# Side-chain changes in a minibinder against an endolysin

The target was an endolysin, a phage enzyme that breaks down bacterial cell walls.

Target sequence: MKLSTRGKNLIKSHEGLVLAVYPDPATGGAPYTAGYGHAGSDVKPGMKVTQAMADAWFDKDVAKFESGVSSLITSPTTQGQFDAMVSLAYNIGLGNFGKSTLLKKHNSCCYTCAADQFRVWNRANGKVMNGLTKRRAAERQVYMS

Starting sequence of the 79-residue binder: EYEIEGYKVRISKDGDYLILNLRKKGSDNPFVLISPADFEDPTVVIKSERQDIIVPKEDLDEKDLETFKKIYDFAKENQ

Structure prediction before any mutation:
């Protein structure tokens, strides 16, 4: 399956945009990141980052998550369900998504159960983040749509 | 490297952006604060196992924003 335009906009609206190159917080250097969370050897300190570059990187990067989520789902899946699950996986990573109760419930065709699992992914560094809570609610709405 | 408002702070620049690598005292979880000139659009980047979490200004709580503004102002004067 592939993201819809609604699915792409869901992710972009919540990921935030950084038109600067910044270092990995843990290393203080590489890998460098810019745009909608794009990291790679093509991101170098001092490069100018434009909206067009961020959009191009996003379209390329999202393909990995489309493929990853597609390979993990085993139940009948709507476009809204797929879009929401890709948005979640983009934010928390394919590893965390693949081990999630959300995916387990979705693959058991308990879609209401799966929808209720979005809200558990609302923390960063042990702290509840208001922006993650809002994002999870928006993702749940798309999942149920 | 500086110690400000309970954080260890390392300062760098990327064009017109001030890039602050921050670690709260007693925490093992560093993060990056990025802002264009004059703290107009501060963004926090938090390390995750799979992908960094970007927290834009509107998603930061007011207490953290106050603290980060103080650190940013110090960094701007001491770059």

The site on the target took in a loop from Val18 to Gly28, nearby Glu15 and Thr33, a patch around Asn91 and Ile92, and a stretch from Ala124 to Lys134.

All structures and binding outcomes here were computational predictions of each variant's interface, not measurements. Each variant was built on and compared with the baseline, meaning the best design so far, and its changes were kept only if it did better.

## Phenylalanine 31 to tyrosine, valine 45 to threonine

On neighbouring binder strands, Phe31 grazed target Pro25 and Val45 rested against target Tyr22. According to the structural model, the pair of changes decreased binding. No reliable pose emerged, so there were no new contacts to read. Both changes added a hydroxyl, which may have suited these ring surfaces poorly.

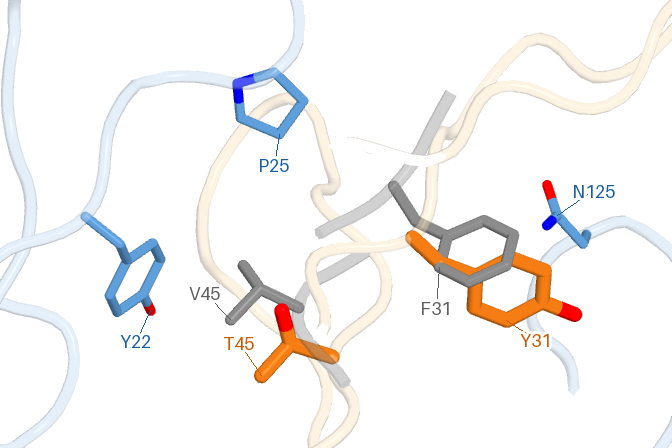
Valine 45 to threonine and phenylalanine 31 to tyrosine, with old side chains gray, new ones orange, and target Tyr22, Pro25 and Asn125 blue. These views use one predicted model apiece and draw its polar contacts as dashes; the description keeps to bonds found in a majority of the models.

## Glutamate 49 to aspartate, isoleucine 53 to leucine

Binder loop residue Glu49 brushed target Asn96, while Ile53, on strand 6, lay against target Leu132. The variant was predicted to keep about the baseline's affinity and was set aside. Asp49 had no lasting contact, and Leu53 reached both Met129 and Leu132 of the target. Contacts lost elsewhere, with target Leu19 and Glu15, may have offset that gain.

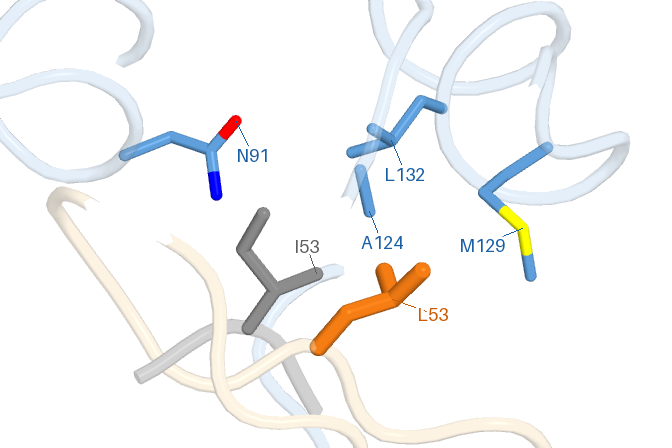
Isoleucine 53 to leucine, beside target Ala124, Met129 and Leu132.

## Glutamine 51 to arginine, isoleucine 54 to valine

On binder strand 6, Gln51 touched target Tyr90 and Ile54 touched target Glu15. Predicted binding improved, and both changes entered the baseline. Arg51 formed a salt bridge with target Glu15 and hydrogen bonds to target Tyr90 and the Gly37 backbone. Val54 sat against target Glu15 and Gly16. Arginine's reach and charge were a plausible cause, though it was not tested alone.

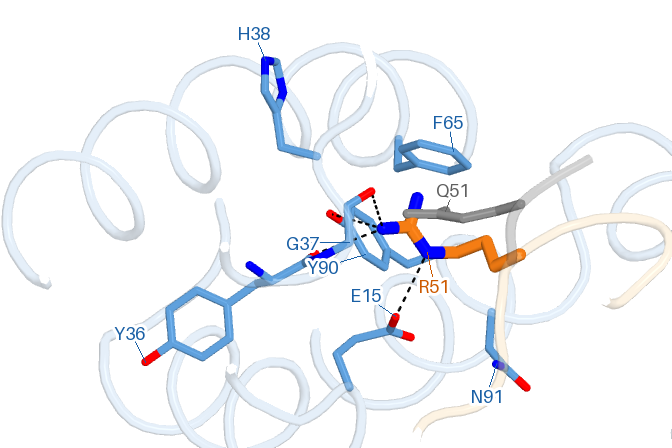
Glutamine 51 to arginine, among target Glu15, Gly37 and Tyr90.

## Tyrosine 17 to methionine, lysine 47 to arginine

Binder Tyr17, on strand 3, covered target Leu19 and Ala20. Lys47, on strand 5, lay along target Asp24 to Ala26 and paired with the aspartate's charge. Against the baseline, this variant likely tied on computed binding and was not kept.

Met17 held only target Ala20. Arg47 preserved the salt bridge and added hydrogen bonds to target Thr33 and the Pro31 backbone, but binder Asp14 let go of target Val21 and Gly46. Gains and losses may have cancelled.

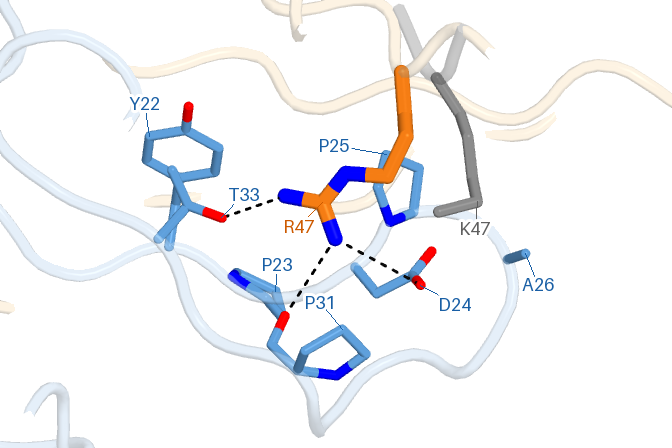
Lysine 47 to arginine, near target Asp24, Pro31 and Thr33.

## Asparagine 21 to aspartate, aspartate 59 to glutamate

Binder Asn21, on strand 3, hydrogen-bonded to the backbone of target Pro25, and loop residue Asp59 formed a salt bridge with target Lys134. The predicted verdict was an impaired binder. Both interactions gave way to glancing contacts. Aspartate lacks asparagine's hydrogen-bond donor, and the longer glutamate may have misplaced its charge.

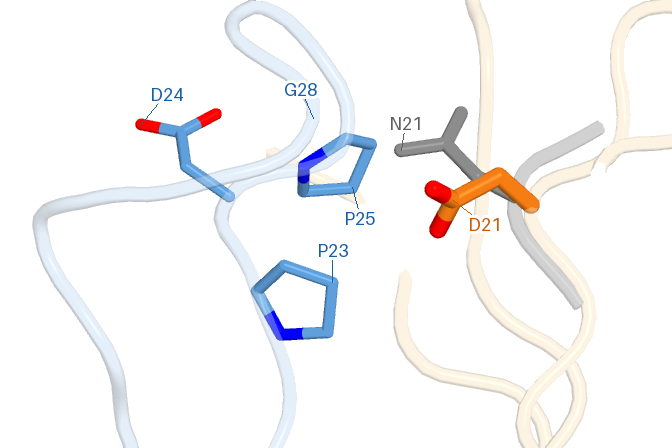
Asparagine 21 to aspartate, near target Pro23, Asp24 and Pro25.

## Aspartate 14 to serine, aspartate 52 to asparagine

Binder Asp14, on strand 2, hydrogen-bonded to the backbones of target Val21 and Gly46. Asp52, on strand 6, skimmed target Tyr22, Pro25 and Thr33. In the model, these changes increased binding, and both were carried forward.

Ser14 kept the bond to target Val21 and also touched Ala20, while Asn52 settled against target Pro25. Shedding negative charge may have eased the approach to this largely nonpolar loop, which carried its own acid in Asp24.

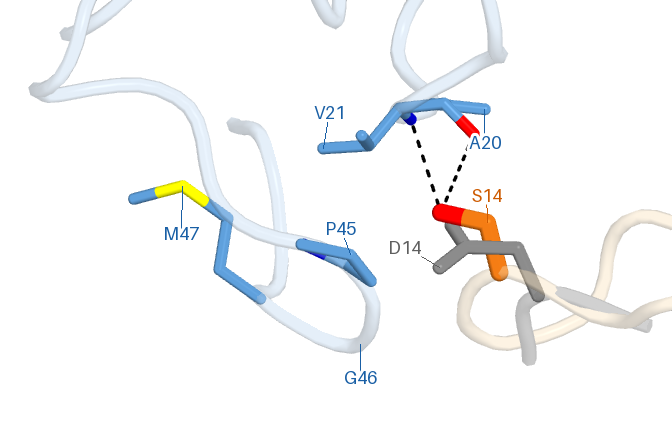
Aspartate 14 to serine, beside target Ala20, Val21 and Gly46.

## Isoleucine 53 to methionine

Binder Ile53 still leaned on target Leu132. With this single change the variant was predicted to gain affinity, and it became the baseline. Met53 spanned target Met129 and Leu132. Elsewhere, binder Val32 met target Tyr22, binder Asn52 bonded to target Thr33, and binder Pro56 met target Gly131, although binder Asp59 lost its salt bridge.

Leucine had reached the same hydrophobic pair without a gain, albeit alongside another change. Methionine's flexibility may therefore have helped the surrounding interface settle.

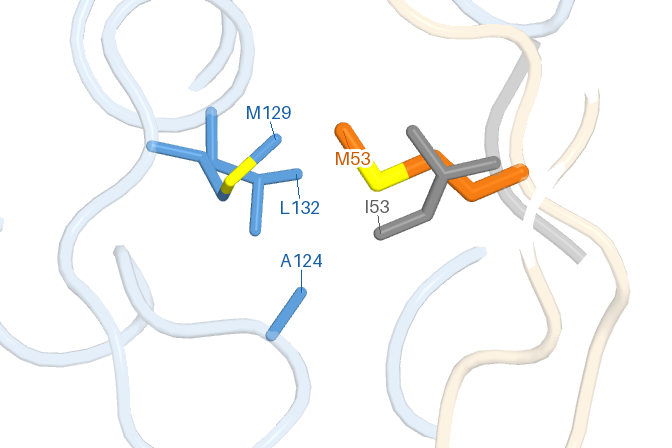
Isoleucine 53 to methionine, with target Ala124, Met129 and Leu132.

## Phenylalanine 31 to isoleucine, valine 45 to leucine

Binder Phe31 sat at the edge of target Pro25, and binder Val45 met target Tyr22. Modelled binding deteriorated sharply. Leu45 still met that tyrosine, Ile31 had no stable partner, and binder Ser14 lost its packing against target Val21. These small shifts did not explain so large a drop.

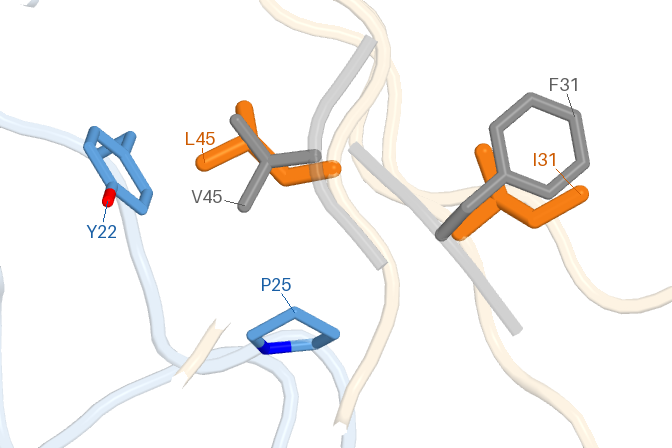
Valine 45 to leucine and phenylalanine 31 to isoleucine, near target Tyr22 and Pro25.

## Tyrosine 17 to leucine, isoleucine 34 to glutamate

Binder Tyr17 touched target Ala20, and Ile34, on strand 4, nestled against target Val18 and Tyr22. The variant likely lost to the baseline on predicted binding, by a wide margin. The model could not place the binder with confidence. Putting a charge against a hydrophobic patch was a reasonable suspect, but the leucine could also have contributed.

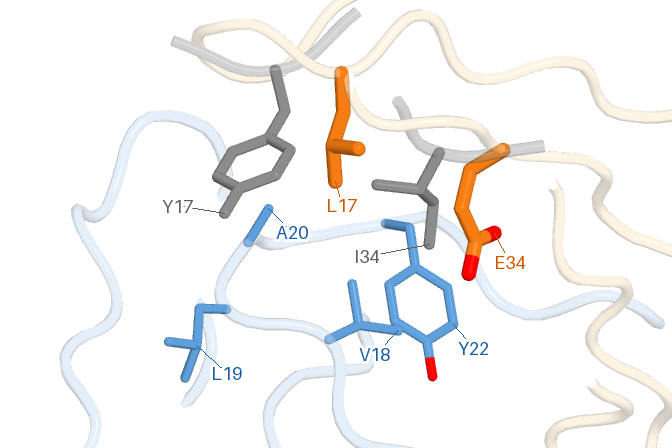
Isoleucine 34 to glutamate and tyrosine 17 to leucine, with target Val18, Leu19, Ala20 and Tyr22.

## Arginine 10 to proline, phenylalanine 31 to alanine

Binder Arg10, on strand 2, only brushed target Thr27 and Gly28, as Phe31 did target Pro25. The computed verdict was a badly impaired binder. Pro10 made no steady contact, Ala31 stayed marginal, and binder Val32 left target Tyr22. The damage may have been to the binder's fold, since proline disrupts strand hydrogen bonding and alanine leaves a gap where a ring was.

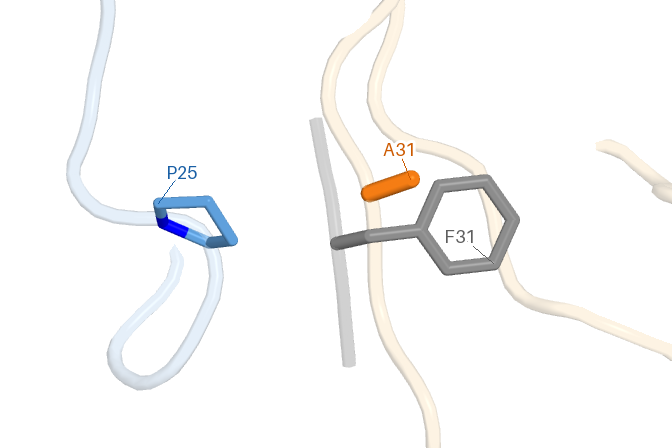
Phenylalanine 31 to alanine, beside target Pro25.

## Asparagine 21 to glutamine, proline 30 to phenylalanine, asparagine 52 to tyrosine

These binder residues surrounded target Pro25, with Asn21 touching lightly, Pro30 resting on it, and Asn52 also bonding to target Thr33. According to the model, the changes greatly decreased binding. Gln21 and Tyr52 made only faint contacts, Phe30 had no consistent one, and the Thr33 bond disappeared. Larger side chains probably fitted poorly here.

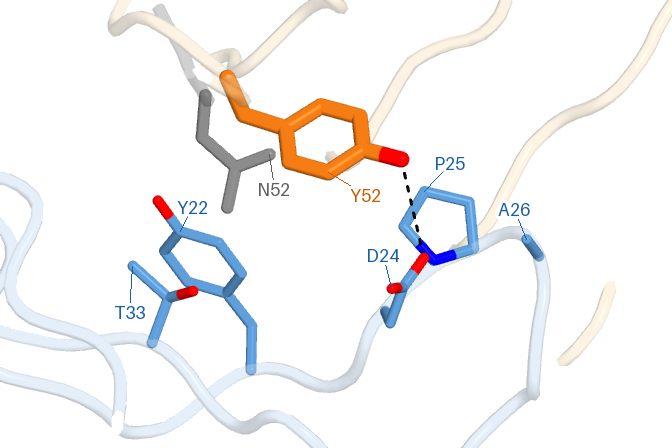
Asparagine 52 to tyrosine, among target Tyr22, Pro25 and Thr33.

## Valine 45 to leucine, arginine 51 to valine

Binder Val45 touched target Tyr22, while binder Arg51 engaged target Glu15, Tyr36, Tyr90 and Asn91. The variant was expected to lose affinity. Leu45 kept its partner, but the pose shifted and Val51 lay against target Ile92, Ala124 and Leu132. Those hydrophobic contacts apparently did not make up for arginine's polar bonds and the packing lost elsewhere on target Tyr22 and Pro25.

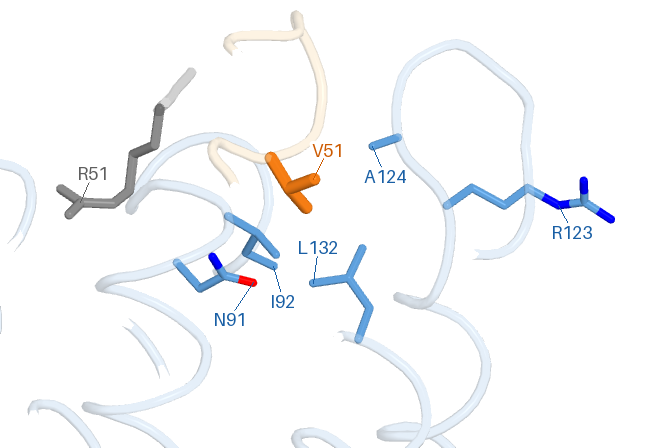
Arginine 51 to valine, with the old binder laid onto the new pose, near target Ile92, Ala124 and Leu132.

## Threonine 43 to glycine, arginine 51 to alanine

Binder Thr43, on strand 5, grazed target Val18, and Arg51 had its salt bridge to target Glu15. Predicted binding deteriorated. Neither replacement held on to the target, and binder Asn52 lost its bond to target Thr33. Removing the arginine was again a likely cost, though glycine could also have loosened the strand.

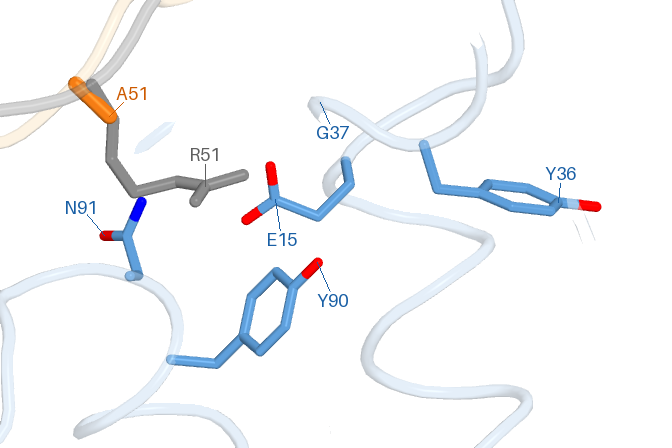
Arginine 51 to alanine, with target Glu15, Tyr36, Tyr90 and Asn91.

## Serine 14 to methionine, proline 56 to histidine

Binder Ser14 bonded to the backbone of target Val21, and loop residue Pro56 lay on target Gly131. Against the baseline, the variant likely lost heavily on modelled binding. Met14 touched target Pro45 instead, and His56 touched target Gly16. Methionine could not supply serine's hydrogen bond, and both replacements may have been too bulky for the original spots.

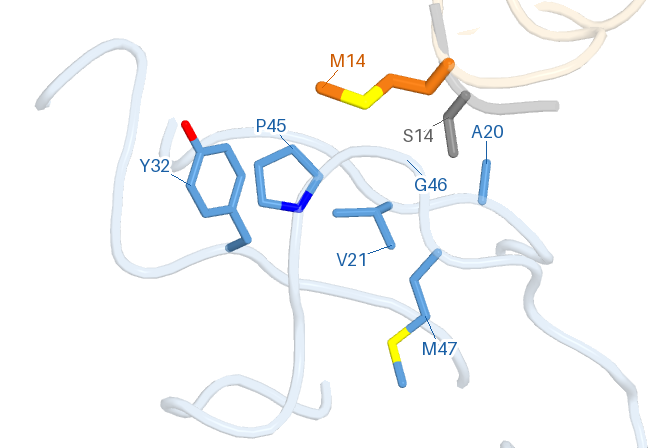
Serine 14 to methionine, near target Val21, Pro45 and Gly46.

## Proline 30 to phenylalanine, aspartate 59 to glutamine

In the binder's loops, Pro30 rested on target Pro25, and Asp59 hydrogen-bonded to target Asn130 and the Gly131 backbone. The predicted verdict was a much weaker binder. Phe30 reached target Pro25 and Ala26, while Gln59 kept only the Gly131 bond. Binder Glu58 also lost a salt bridge to target Lys134. Either change could have unsettled these loops.

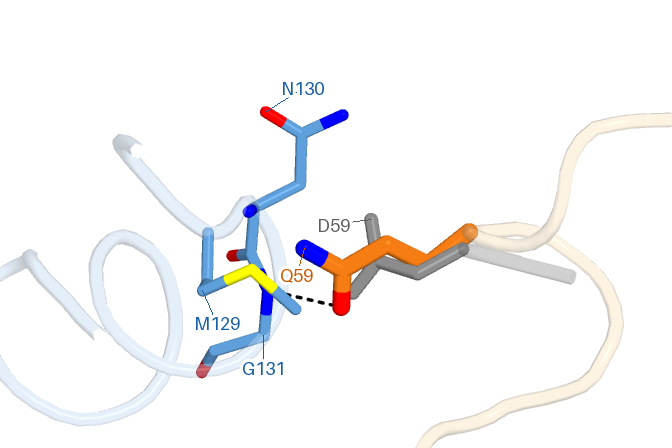
Aspartate 59 to glutamine, beside target Met129, Asn130 and Gly131.

## Glutamate 40 to aspartate, serine 48 to valine, glutamate 58 to aspartate

Binder loop residue Glu40 had no regular target contact. Ser48, on strand 5, skimmed target Ala124 and Asn125, and Glu58 paired with target Lys134. The model indicated increased binding, and all three changes were kept.

Val48 fitted against target Ala124, Asp58 retained the salt bridge, and Asp40 remained unengaged. Valine suits strands and nonpolar neighbours, so it may have helped, but its effect was not isolated. The gain came even though binder Arg51 lost its salt bridge to target Glu15 and its contact with Tyr90.

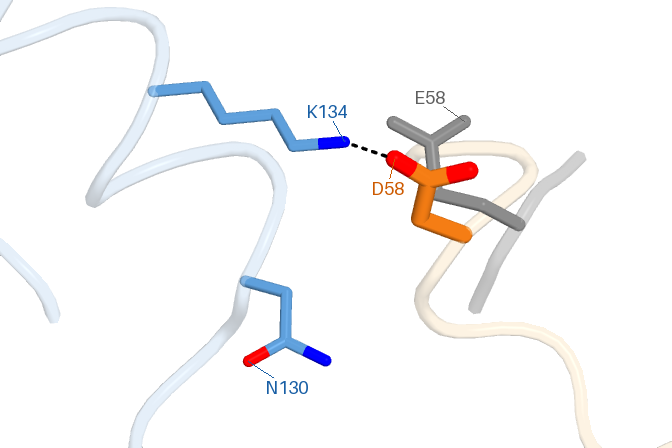
Glutamate 58 to aspartate, near target Asn130 and Lys134.

## Proline 30 to tyrosine

Binder Pro30 still sat against target Pro25. The variant was predicted to lose a great deal of affinity. Tyr30 touched target Pro25 and Ala26, but binder Ser14 lost packing against target Ala20 and Val21, and binder Met53 left target Ala124. The large ring, or the loss of proline's rigidity, may have disturbed how the binder sat.

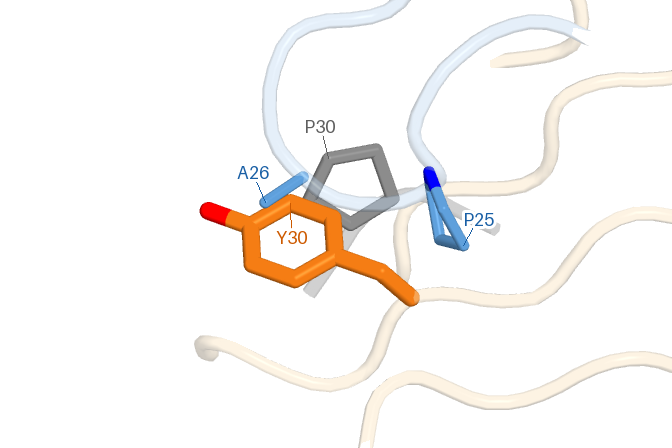
Proline 30 to tyrosine, beside target Pro25 and Ala26.

## The final design and what this target favored

The best design was the variant that added Asp40, Val48 and Asp58 to the already retained Ser14, Arg51, Asn52, Met53 and Val54. Its predicted binding was far better than the start's, and its interface was modelled with confidence.

Final sequence: EYEIEGYKVRISKSGDYLILNLRKKGSDNPFVLISPADFDDPTVVIKVERRNMVVPKDDLDEKDLETFKKIYDFAKENQ

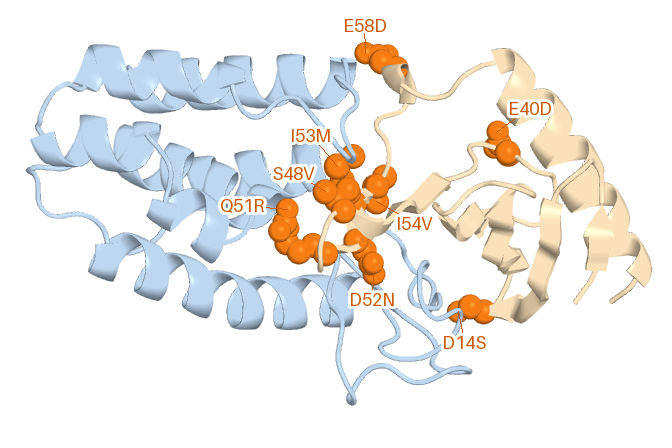
The final complex, with the target pale blue, the binder pale orange, and side chains that differ from the start as orange spheres.

The predictions favored hydrophobic binder residues at 19, 32, 34 and 45 around target Tyr22, with Val48 and Met53 facing the target's Ala124 and Leu132 patch. Along the target loop, they favored compact, neutral binder residues: serine at 14, proline at 30, and asparagine at 21 and 52.

The favored design also paired binder Lys47 with target Asp24 and binder Asp58 with target Lys134, while binder Asp59 bonded to the target backbone at Asn130 and Gly131. Binder position 51 did best with a long hydrogen-bond donor, arginine, which ended up bonded to the backbones of target Asn91 and Ile92.

The clearest thing to avoid in the binder was an aromatic residue at 30. With less certainty, because the changes came in groups, the predictions also disfavored replacing Phe31, Val45 or Asp59, shrinking Arg51, adding bulk at 14, 52 or 56, placing a charge at 34, and putting proline or glycine into the strands.